Editing an antibody against a bacterial cupin

The target is a cupin domain-containing protein from Pseudonocardia sp.

Target sequence: SGAASLHVARIAPGGTLGRHPTRQWQLFAVVEGAGWVAGPDDVRQPVEAGRAAVWKPGEEHSAGSDAGMLVVIAQSDLPPI

Starting antibody Fv, numbered sequentially along each chain: VH: QVQLVQSGAEVKKPGSSVKVSCKASGGNFRIYFISWVRQAPGQGLEWMGWILQLFDTTNYAQKFQGRVIITADESSNTAYMELNSLKSEDTAVYYCAKMRSPELEILDPFSDDSEFIWGQGTMVTVSS VL: DIVLTQTPLSLPVSLGDQASISCRSSQSIVRGDGNTYLHWYLQKPGQSPKLLIYKASNRQSGVPDRFSGSGSGTDFTLKISRVEAEDLGVYFCSQNLRGNIQTFGAGTKLELK

Predicted structure:
């Protein structure tokens, strides 16, 4: 459809976004703070302000933050590039 | 302000299934955690699971794993709870509730501040 | 699972009495943000639960100030300073600390003696 959405979310200290697939292309951009993301291999990668992850439809992923982080989440039927 | 309106009462036979709906109005359904909780007559409250449409994620109480399916339809702002293989002990009032998450706050300019908003409940009676 | 134990299970009162209901959690429900994720509801016959107190001590909008919540860690109390007829019903505590999983106390029935 070309539908797109944009959300601002705060992951609380010690919070996690449990492992799940995305239905749409998903951009997960860190605006403030730091944390981790994990893709299909379930290997955590550190992420901090100014960095982002992109997941394609169907990709399993998770995220979290020990100290908390503020993120922008964009979802679209179309890839971000 | 957000309101949750549930489907009407149902009478079901053992072994069948029931699907209860929960329609949200006055808010942004995509970003809500919708929880399902039941209450057997004269008993306390029992959490069944939740759904978050934004990430298409669900979590089910272990007691109901394999029997409960919680889904959502963003186009109609409606969540559903389906409970399969019904038994007489499944007779209960089933509630949906909008819940704020301690772990994940999605910013909503139309937020109503309430930590929890409950639907009116749906009585499901399982009898032969 | 985090178990919530309410006492008493039945609390007979006269109108105008002070009432006190206890909820004990099997483990701490304080999160790293400093908040305590313990909530209190009133359920009247035939109605859905109504939120009274959230995060241990915060009164929900529209709830009379005769209701107050207190406590920390694992021990929590709901107090009603002057019971009115509209306060009768069953009071539940609940928690949603981790994974957005909810558990509930068994309830305390506030009833006329």
């Amino acid at each position: 459809s070309g539908a797109a959405s944009l959300h601002v979310a705060r992951i609380a200290p010690g919070g996690t976004l449990g492992r799940h697939p995305t239905r749409q292309w998903q951009l997960f951009a860190v605006v403030e703070g730091a944390g981790w993301v994990a893709g299909p291999d379930d290997v955590r990668q550190p992420v901090e302000a100014g960095r982002a992850a992109v997941w394609k439809p169907g990709e399993e992923h998770s995220a979290g933050s020990d100290a908390g982080m503020l993120v922008v989440i964009a979802q679209s039927d179309l890839p971000p590039i | 302000q957000v309101q949750l309106v549930q489907s009407g009462a149902e009478v079901k036979k053992p072994g069948s299934s029931v699907k209860v709906s929960c329609k949200a109005s006055g808010g942004n359904f995509r970003i809500y955690f919708i929880s399902w909780v039941r209450q057997a007559p004269g008993q306390g409250l029992e959490w069944m699971g939740w759904i978050l449409q934004l990430f298409d994620t669900t979590n089910y109480a272990q007691k109901f794993q394999g029997r409960v399916i919680i889904t959502a339809d963003e186009s109609s702002n409606t969540a559903y709870m389906e409970l399969n293989s019904l038994k007489s002990e499944d007779t209960a009032v089933y509630y949906c509730a909008k819940m704020r998450s301690p772990e994940l706050e999605i910013l909503d300019p139309f937020s109503d501040d309430s930590e929890f908003i409950w639907g009116q409940g749906t009585m499901v009676t399982v009898s032969s | 699972d985090i178990v919530l134990t309410q006492t008493p299970l039945s609390l007979p009162v006269s109108l105008g009495d002070q009432a006190s209901i206890s909820c004990r959690s099997s483990q701490s429900i304080v999160r790293g943000d400093g908040n305590t994720y313990l909530h209190w509801y009133l359920q009247k016959p035939g109605q859905s639960p109504k939120l009274l107190i959230y995060k241990a001590s915060n009164r929900q909008s529209g709830v009379p100030d005769r209701f107050s919540g207190s406590g920390s860690g694992t021990d929590f109390t709901l107090k009603i300073s002057r019971v009115e007829a509209e306060d009768l019903g069953v009071y539940f505590c609940s928690q949603n600390l981790r994974g957005n999983i909810q558990t509930f106390g068994a309830g305390t029935k506030l009833e006329l003696k």

All structures and outcomes here are computed, with a predicted interface score standing in for an assay.

Trial 1 makes heavy Leu54Arg/Phe55Leu/Leu104Tyr/Leu107Asn, which is expected to hurt greatly. In the starting design these four hydrophobic residues all lie against the target: Leu54 on its His7, Phe55 on its Leu17, His20, Gln26 and Ile73, Leu104 on its Leu17, and Leu107 on its Val8. The variant cannot be placed reliably, so no single edit can be blamed.

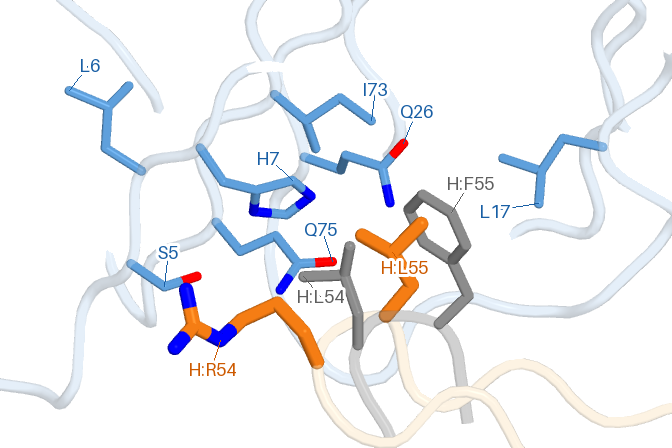
Heavy Phe55Leu and Leu54Arg near target His7, Leu17, Ile73 and Gln75, with old side chains gray, new ones orange and target residues blue. These views use one predicted model apiece and draw its polar contacts as dashes; a bond that most other predictions lack is treated as absent in the text.

Trial 2, heavy Phe55Val/Leu107Glu, is disfavored by the calculation. Valine in CDR-H2 gains a backbone hydrogen bond to target His20 but no longer reaches target Leu17, Gln26 or Ile73. Glu107 in CDR-H3 keeps the backbone pairing with target Val8, yet sets a charge against that nonpolar side chain. Either could be the cost.

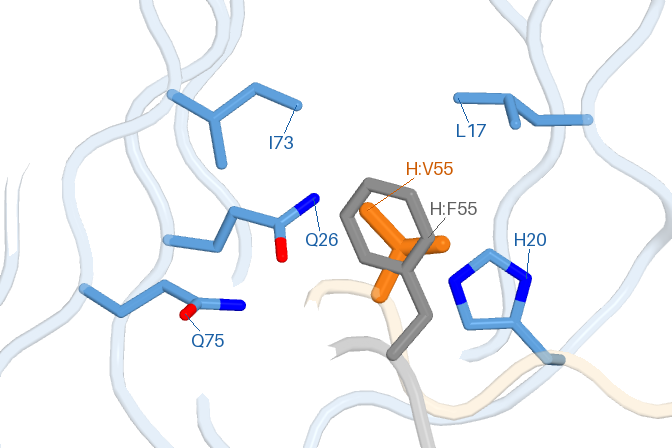
Heavy Phe55Val with target Leu17, His20, Gln26 and Ile73.

In trial 3, heavy Glu103Thr/Leu104Tyr is far inferior by the score. Originally the backbone of heavy Glu103 bonds to that of target Ala12, while heavy Leu104 rests on target Leu17. Again no dependable pose emerges. Tyrosine at 104 is shared with trial 1 and may be too bulky, although losing the neighboring acid could also matter.

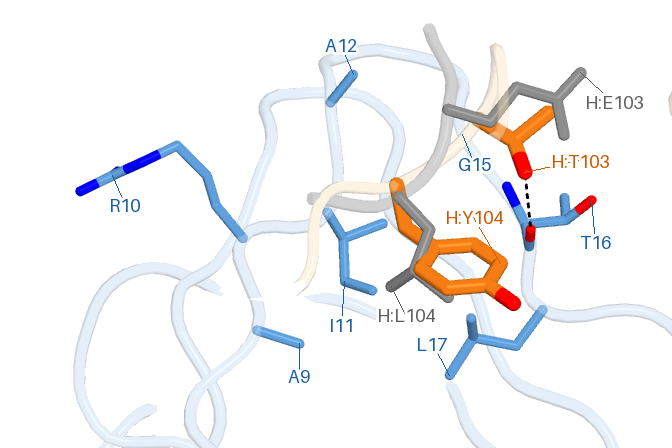
Heavy Glu103Thr/Leu104Tyr with target Ile11, Ala12, Gly15 and Leu17.

Trial 4 brings heavy Phe55Leu/Glu103Asp, and the score is essentially unchanged. Leucine keeps target Leu17 and His20 while giving up Gln26 and Ile73, so the aromatic ring seems dispensable. The shorter acid retains the bond to target Ala12 and touches target Gly15. Heavy Arg30 also comes near the like charge of target Arg23. The starting design remains the running best.

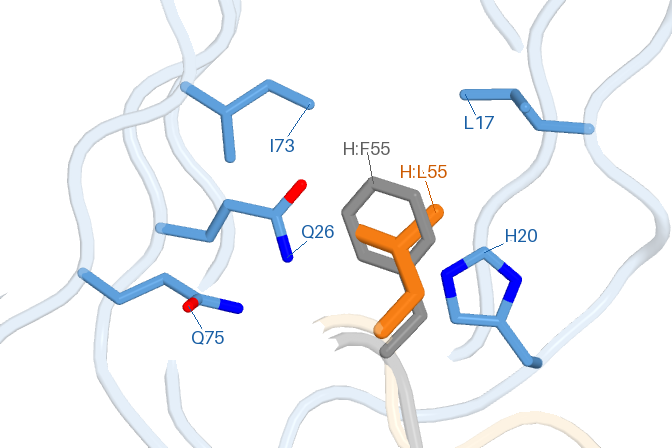
Heavy Phe55Leu with target Leu17, His20, Gln26 and Ile73.

Heavy Arg30Ser/Leu107Tyr, in trial 5, is expected neither to help nor to hurt. Serine in CDR-H1 forfeits arginine's hydrogen bonds to target Gln24 and Gln75 and only grazes target His7; heavy Leu54 loses its backbone bond to target Gln75 too. Tyrosine meets target Val8 as leucine does. The lost bonds apparently count for little, unless tyrosine compensates.

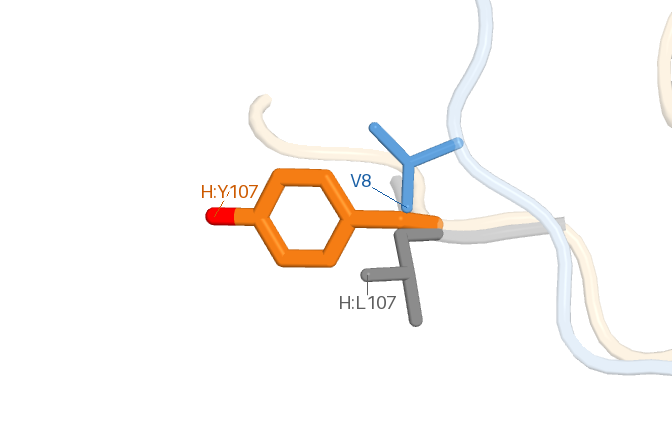
Heavy Leu107Tyr with target Val8.

Trial 6 pairs heavy Phe55Leu/Thr57Asn and is favored by the calculation. Leu55 covers target Leu17 and Ile73 and bonds through its backbone to target His20. Where threonine only leaned on that histidine, the longer amide of Asn57 adds hydrogen bonds to it and to the backbone of target Gly18. Heavy Arg30 releases target Gln75. Asparagine is a plausible source of the gain, but is never tested alone. Both edits enter the running best.

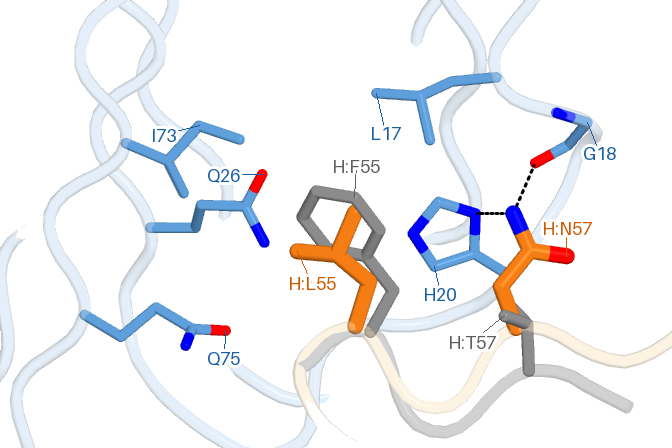
Heavy Phe55Leu/Thr57Asn with target Leu17, Gly18, His20 and Ile73.

Trial 7, heavy Leu104Val/Glu105Arg, is expected to hurt. Valine still touches target Leu17, and position 105 still pairs with the backbone of target Arg10, so the contacts offer no explanation. Putting a positive charge beside the target's arginine may be unfavorable, or valine may fill its space less well.

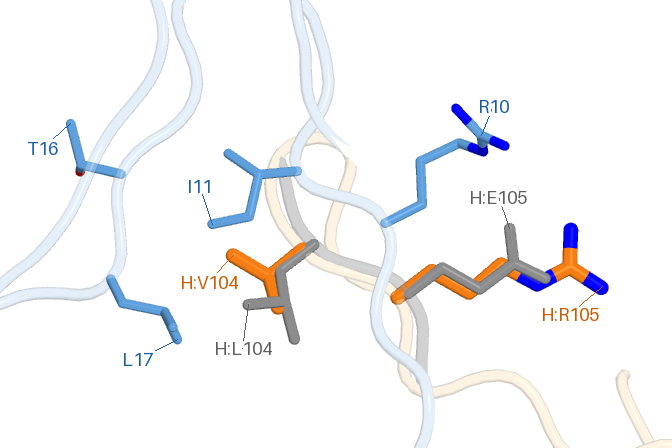
Heavy Leu104Val/Glu105Arg with target Arg10, Ile11 and Leu17.

With heavy Asp56Asn/Glu103Asp, trial 8 is superior by the score. Asn56 trades a salt bridge with target Arg23 for hydrogen bonds to that residue and to the backbone of target Pro21; unlike aspartate, an amide can donate to a carbonyl. Heavy Gln53 gains a backbone bond to target Arg23. Asp103 keeps target Ala12 and Gly15 but drops the bonds glutamate makes to target Thr16 in the running best. The gain may therefore lie around the target's Arg23 loop. Both edits are carried forward.

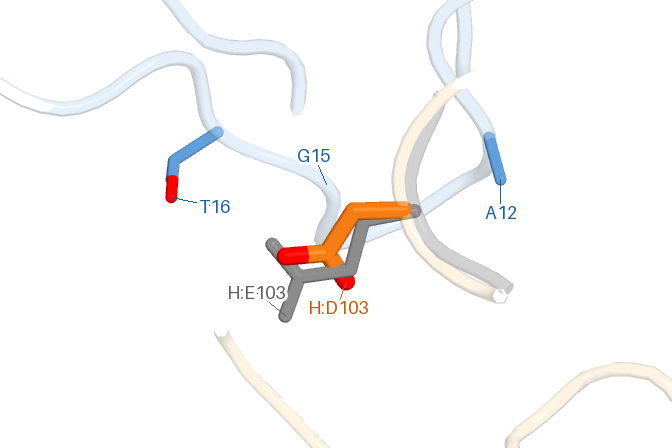
Heavy Glu103Asp with target Ala12, Gly15 and Thr16.

Trial 9 introduces heavy Leu54Asp/Ile106Glu, which the calculation strongly disfavors. Both original side chains lie against target His7. Both acids hydrogen bond to it, Asp54 adds bonds to target Ser5 and Arg23, and heavy Glu74 forms a salt bridge with target Arg23. However, heavy Leu55 leaves target Leu17 and heavy Leu107 leaves target Arg10. The new polar contacts probably cannot repay the lost nonpolar packing and the cost of stripping water from two acids.

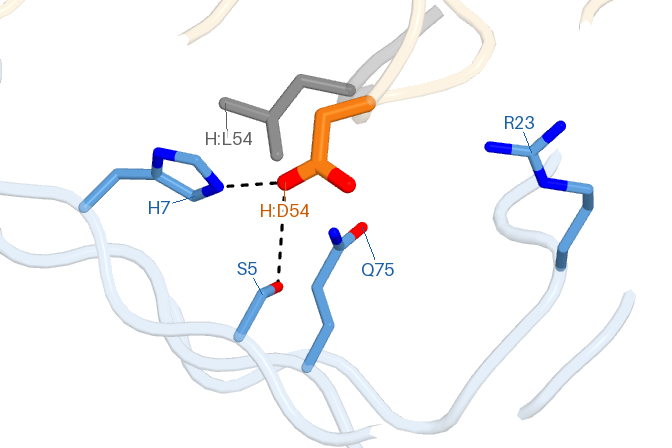
Heavy Leu54Asp with target Ser5, His7, Arg23 and Gln75.

Heavy Leu54Ala/Asp103Ser/Glu105Lys/Leu107Tyr makes up trial 10 and is expected to hurt badly. No trustworthy pose is found. The edits shrink the side chain on target His7, remove the acid by target Gly15, put a positive charge by target Arg10 and enlarge the residue on target Val8. The tyrosine is tolerated in trial 5, so suspicion falls more on the others.

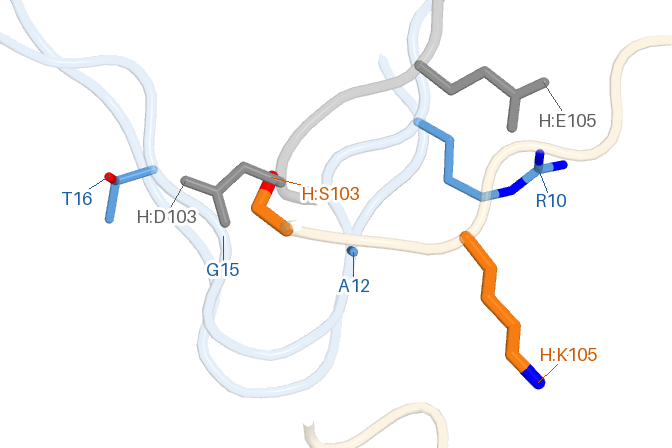
Heavy Asp103Ser/Glu105Lys, laid onto the earlier design's pose, with target Arg10, Ala12, Gly15 and Thr16.

Trial 11 combines heavy Phe29Ile/Gln53His/Arg100Pro/Glu115Lys and is expected to help. His53 keeps glutamine's backbone bond to target Arg23 and adds a side-chain hydrogen bond to it. The other three positions have no stable contact with the target before or after, though they might shape the loops, proline perhaps by stiffening CDR-H3. The credit cannot be divided, and all four join the running best.

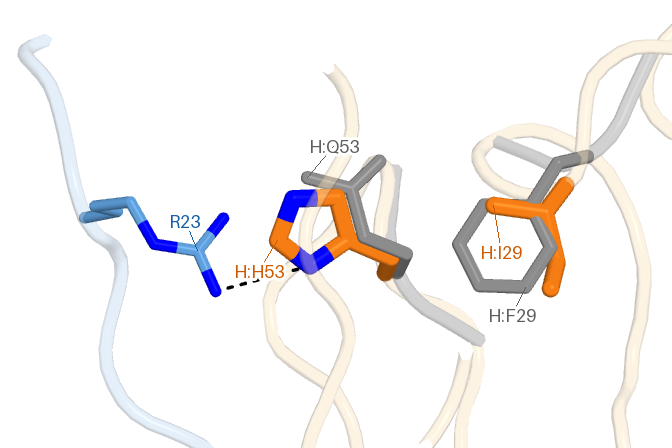
Heavy Gln53His and Phe29Ile with target Arg23.

In trial 12, heavy Asp103Ser with light Arg31Pro is much inferior by the score. Serine preserves the contacts with target Ala12 and Gly15, but not the charge. Proline in CDR-L1 cannot donate arginine's hydrogen bond to the backbone of target Pro13, and merely brushes that residue. New packing by light Asp33 on target Pro13 and heavy His53 on target Arg23 does not compensate.

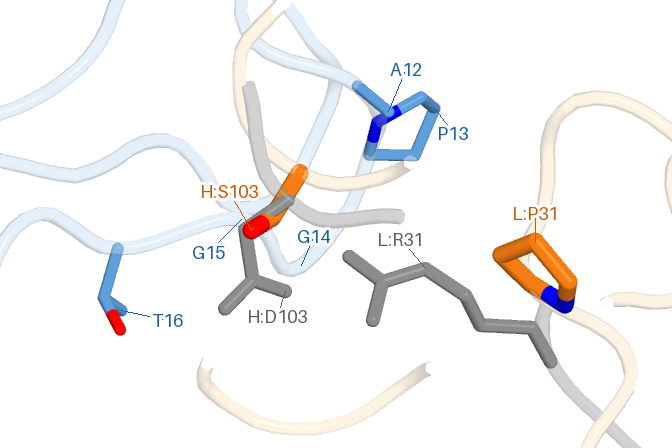
Heavy Asp103Ser and light Arg31Pro with target Ala12, Pro13 and Gly15.

The calculation heavily disfavors trial 13, heavy Arg30Thr/Asn57Leu/Asp103Asn/Leu107Trp. Thr30 loses an already faint touch on target Ser5 and His7, although heavy Ile31 now meets the histidine. Heavy positions 55 and 57 both lose target Leu17, and tryptophan keeps target Val8 but not Arg10. Asn103 reproduces aspartate's contacts without its charge. Thinner packing and the missing acid are both plausible causes.

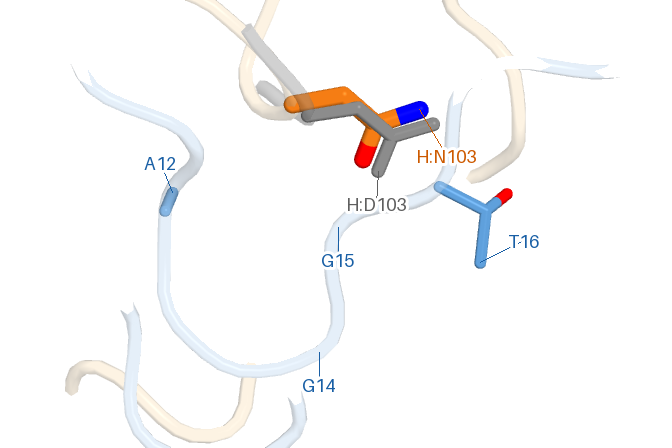
Heavy Asp103Asn with target Ala12, Gly14, Gly15 and Thr16.

Trial 14, heavy Leu107Ala with light Arg31Tyr, is inferior by the score. Alanine holds target Val8 but falls short of target Arg10. Tyrosine exchanges the bond to target Pro13 for packing on target Ala12 and a bond to the backbone of target Gly15, and heavy His53 settles against target Arg23. The smaller side chain at heavy 107 or the loss of the light-chain arginine may outweigh these additions.

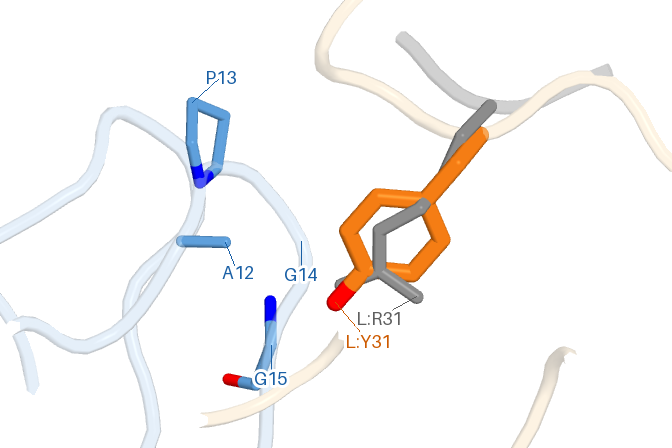
Light Arg31Tyr with target Ala12, Pro13, Gly14 and Gly15.

For trial 15, heavy Leu107Ile with light Val30Leu, the calculation shows no clear preference. Isoleucine, the same size as leucine and similarly nonpolar, keeps the backbone pairing with target Val8 and covers both Val8 and Arg10. Light position 30 stays off the target, while heavy His53 again leans on target Arg23. The running best stands.

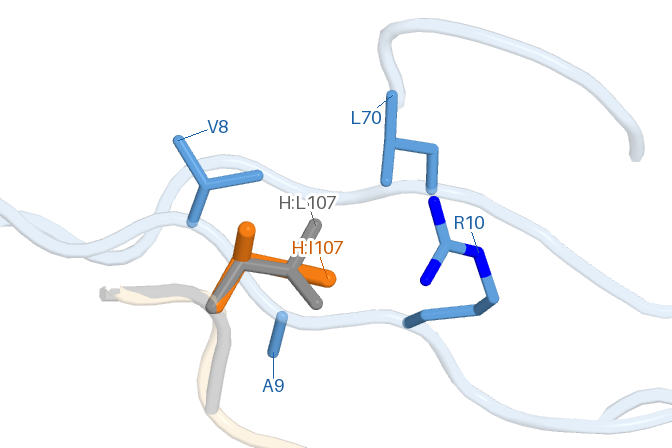
Heavy Leu107Ile with target Val8, Ala9, Arg10 and Leu70.

Trial 16 takes heavy Leu107Ile with light Ile29Leu and comes out level by the score. Isoleucine again matches leucine's contacts with target Val8 and Arg10, and light position 29 has no lasting contact either way. The repeat suggests that the two isomers are interchangeable at heavy 107.

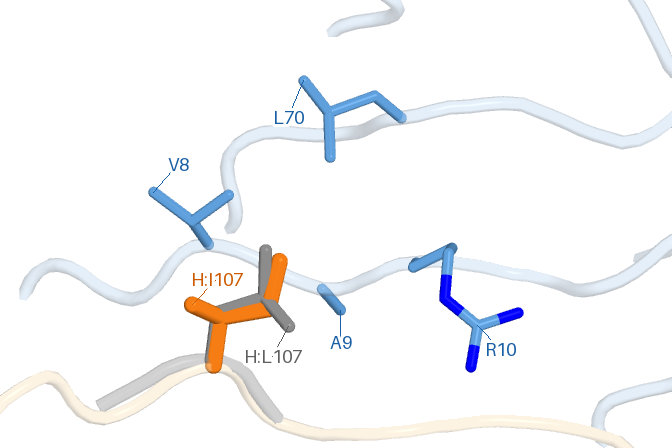
Heavy Leu107Ile beside target Val8, Ala9, Arg10 and Leu70.

Heavy Arg30Lys/Leu54Phe/Asn56Asp/Asp103Thr, in trial 17, is expected to hurt severely. Lysine stays as peripheral as arginine, phenylalanine adds packing on target Ile73, and threonine keeps target Ala12 and Gly15. Asp56 restores the salt bridge with target Arg23 but loses the bond to target Pro21, and heavy His53 loses its bonds to that arginine. This disrupted network may contribute, as may another removal of the acid at heavy 103.

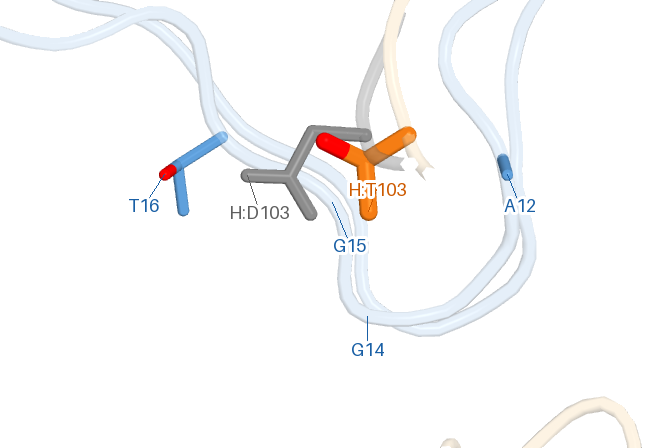
Heavy Asp103Thr with target Ala12, Gly14, Gly15 and Thr16.

Trial 18, heavy Leu104Ile with light Gly32Ala, is expected to make little difference. Isoleucine keeps target Ile11 and Leu17 and adds Ala9, the light-chain alanine just skims target Pro13, and heavy Asp103 gains a bond to the backbone of target Thr16. These additions bring no clear gain, and the edits are not kept.

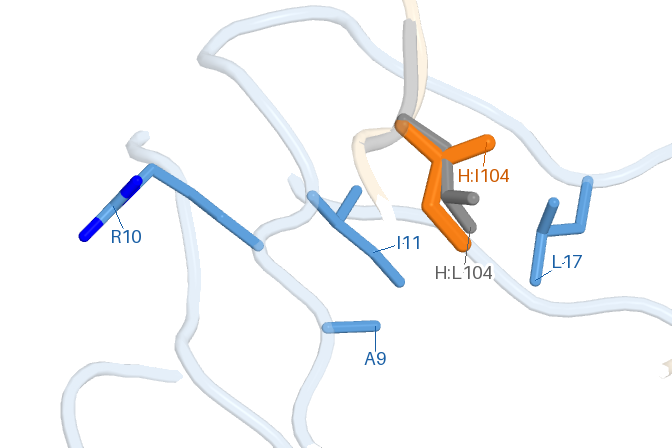
Heavy Leu104Ile with target Ala9, Arg10, Ile11 and Leu17.

The overall best is the design from trial 11, carrying heavy Phe29Ile/Gln53His/Phe55Leu/Asp56Asn/Thr57Asn/Arg100Pro/Glu103Asp/Glu115Lys and an unchanged light chain. It is far superior to the start by the score, and its interface is predicted with confidence.

Final design: VH: QVQLVQSGAEVKKPGSSVKVSCKASGGNIRIYFISWVRQAPGQGLEWMGWILHLLNNTNYAQKFQGRVIITADESSNTAYMELNSLKSEDTAVYYCAKMPSPDLEILDPFSDDSKFIWGQGTMVTVSS VL: DIVLTQTPLSLPVSLGDQASISCRSSQSIVRGDGNTYLHWYLQKPGQSPKLLIYKASNRQSGVPDRFSGSGSGTDFTLKISRVEAEDLGVYFCSQNLRGNIQTFGAGTKLELK

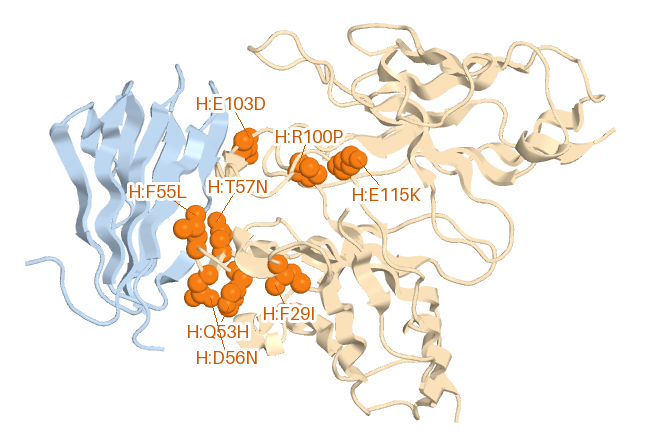
The whole final complex, with the target pale blue, the binder pale orange and side chains that differ from the start as orange spheres.

The predictions favor a binder that lays CDR-H3 along the target's edge, with the backbones of heavy 103, 105 and 107 bonded to target Ala12, Arg10 and Val8. They favor medium-sized aliphatic side chains on the nearby surface: heavy Leu54 and Ile106 on target His7, heavy Leu55 on target Leu17 and Ile73, and leucine or isoleucine at heavy 104 and 107. Around target His20 to Arg23 they favor neutral polar groups, namely heavy His53, Asn56 and Asn57, while light Arg31 bonds to the backbone of target Pro13.

They also favor keeping an acid at heavy 103: every variant without one scores far lower, though each has other edits and the contacts do not show why. With the same caution about combined edits, the changes to avoid are acids against target His7 or Val8, positive charge at heavy 105, tyrosine at heavy 104, valine at heavy 55 or 104, alanine at heavy 107, and replacement of heavy Leu54 or light Arg31.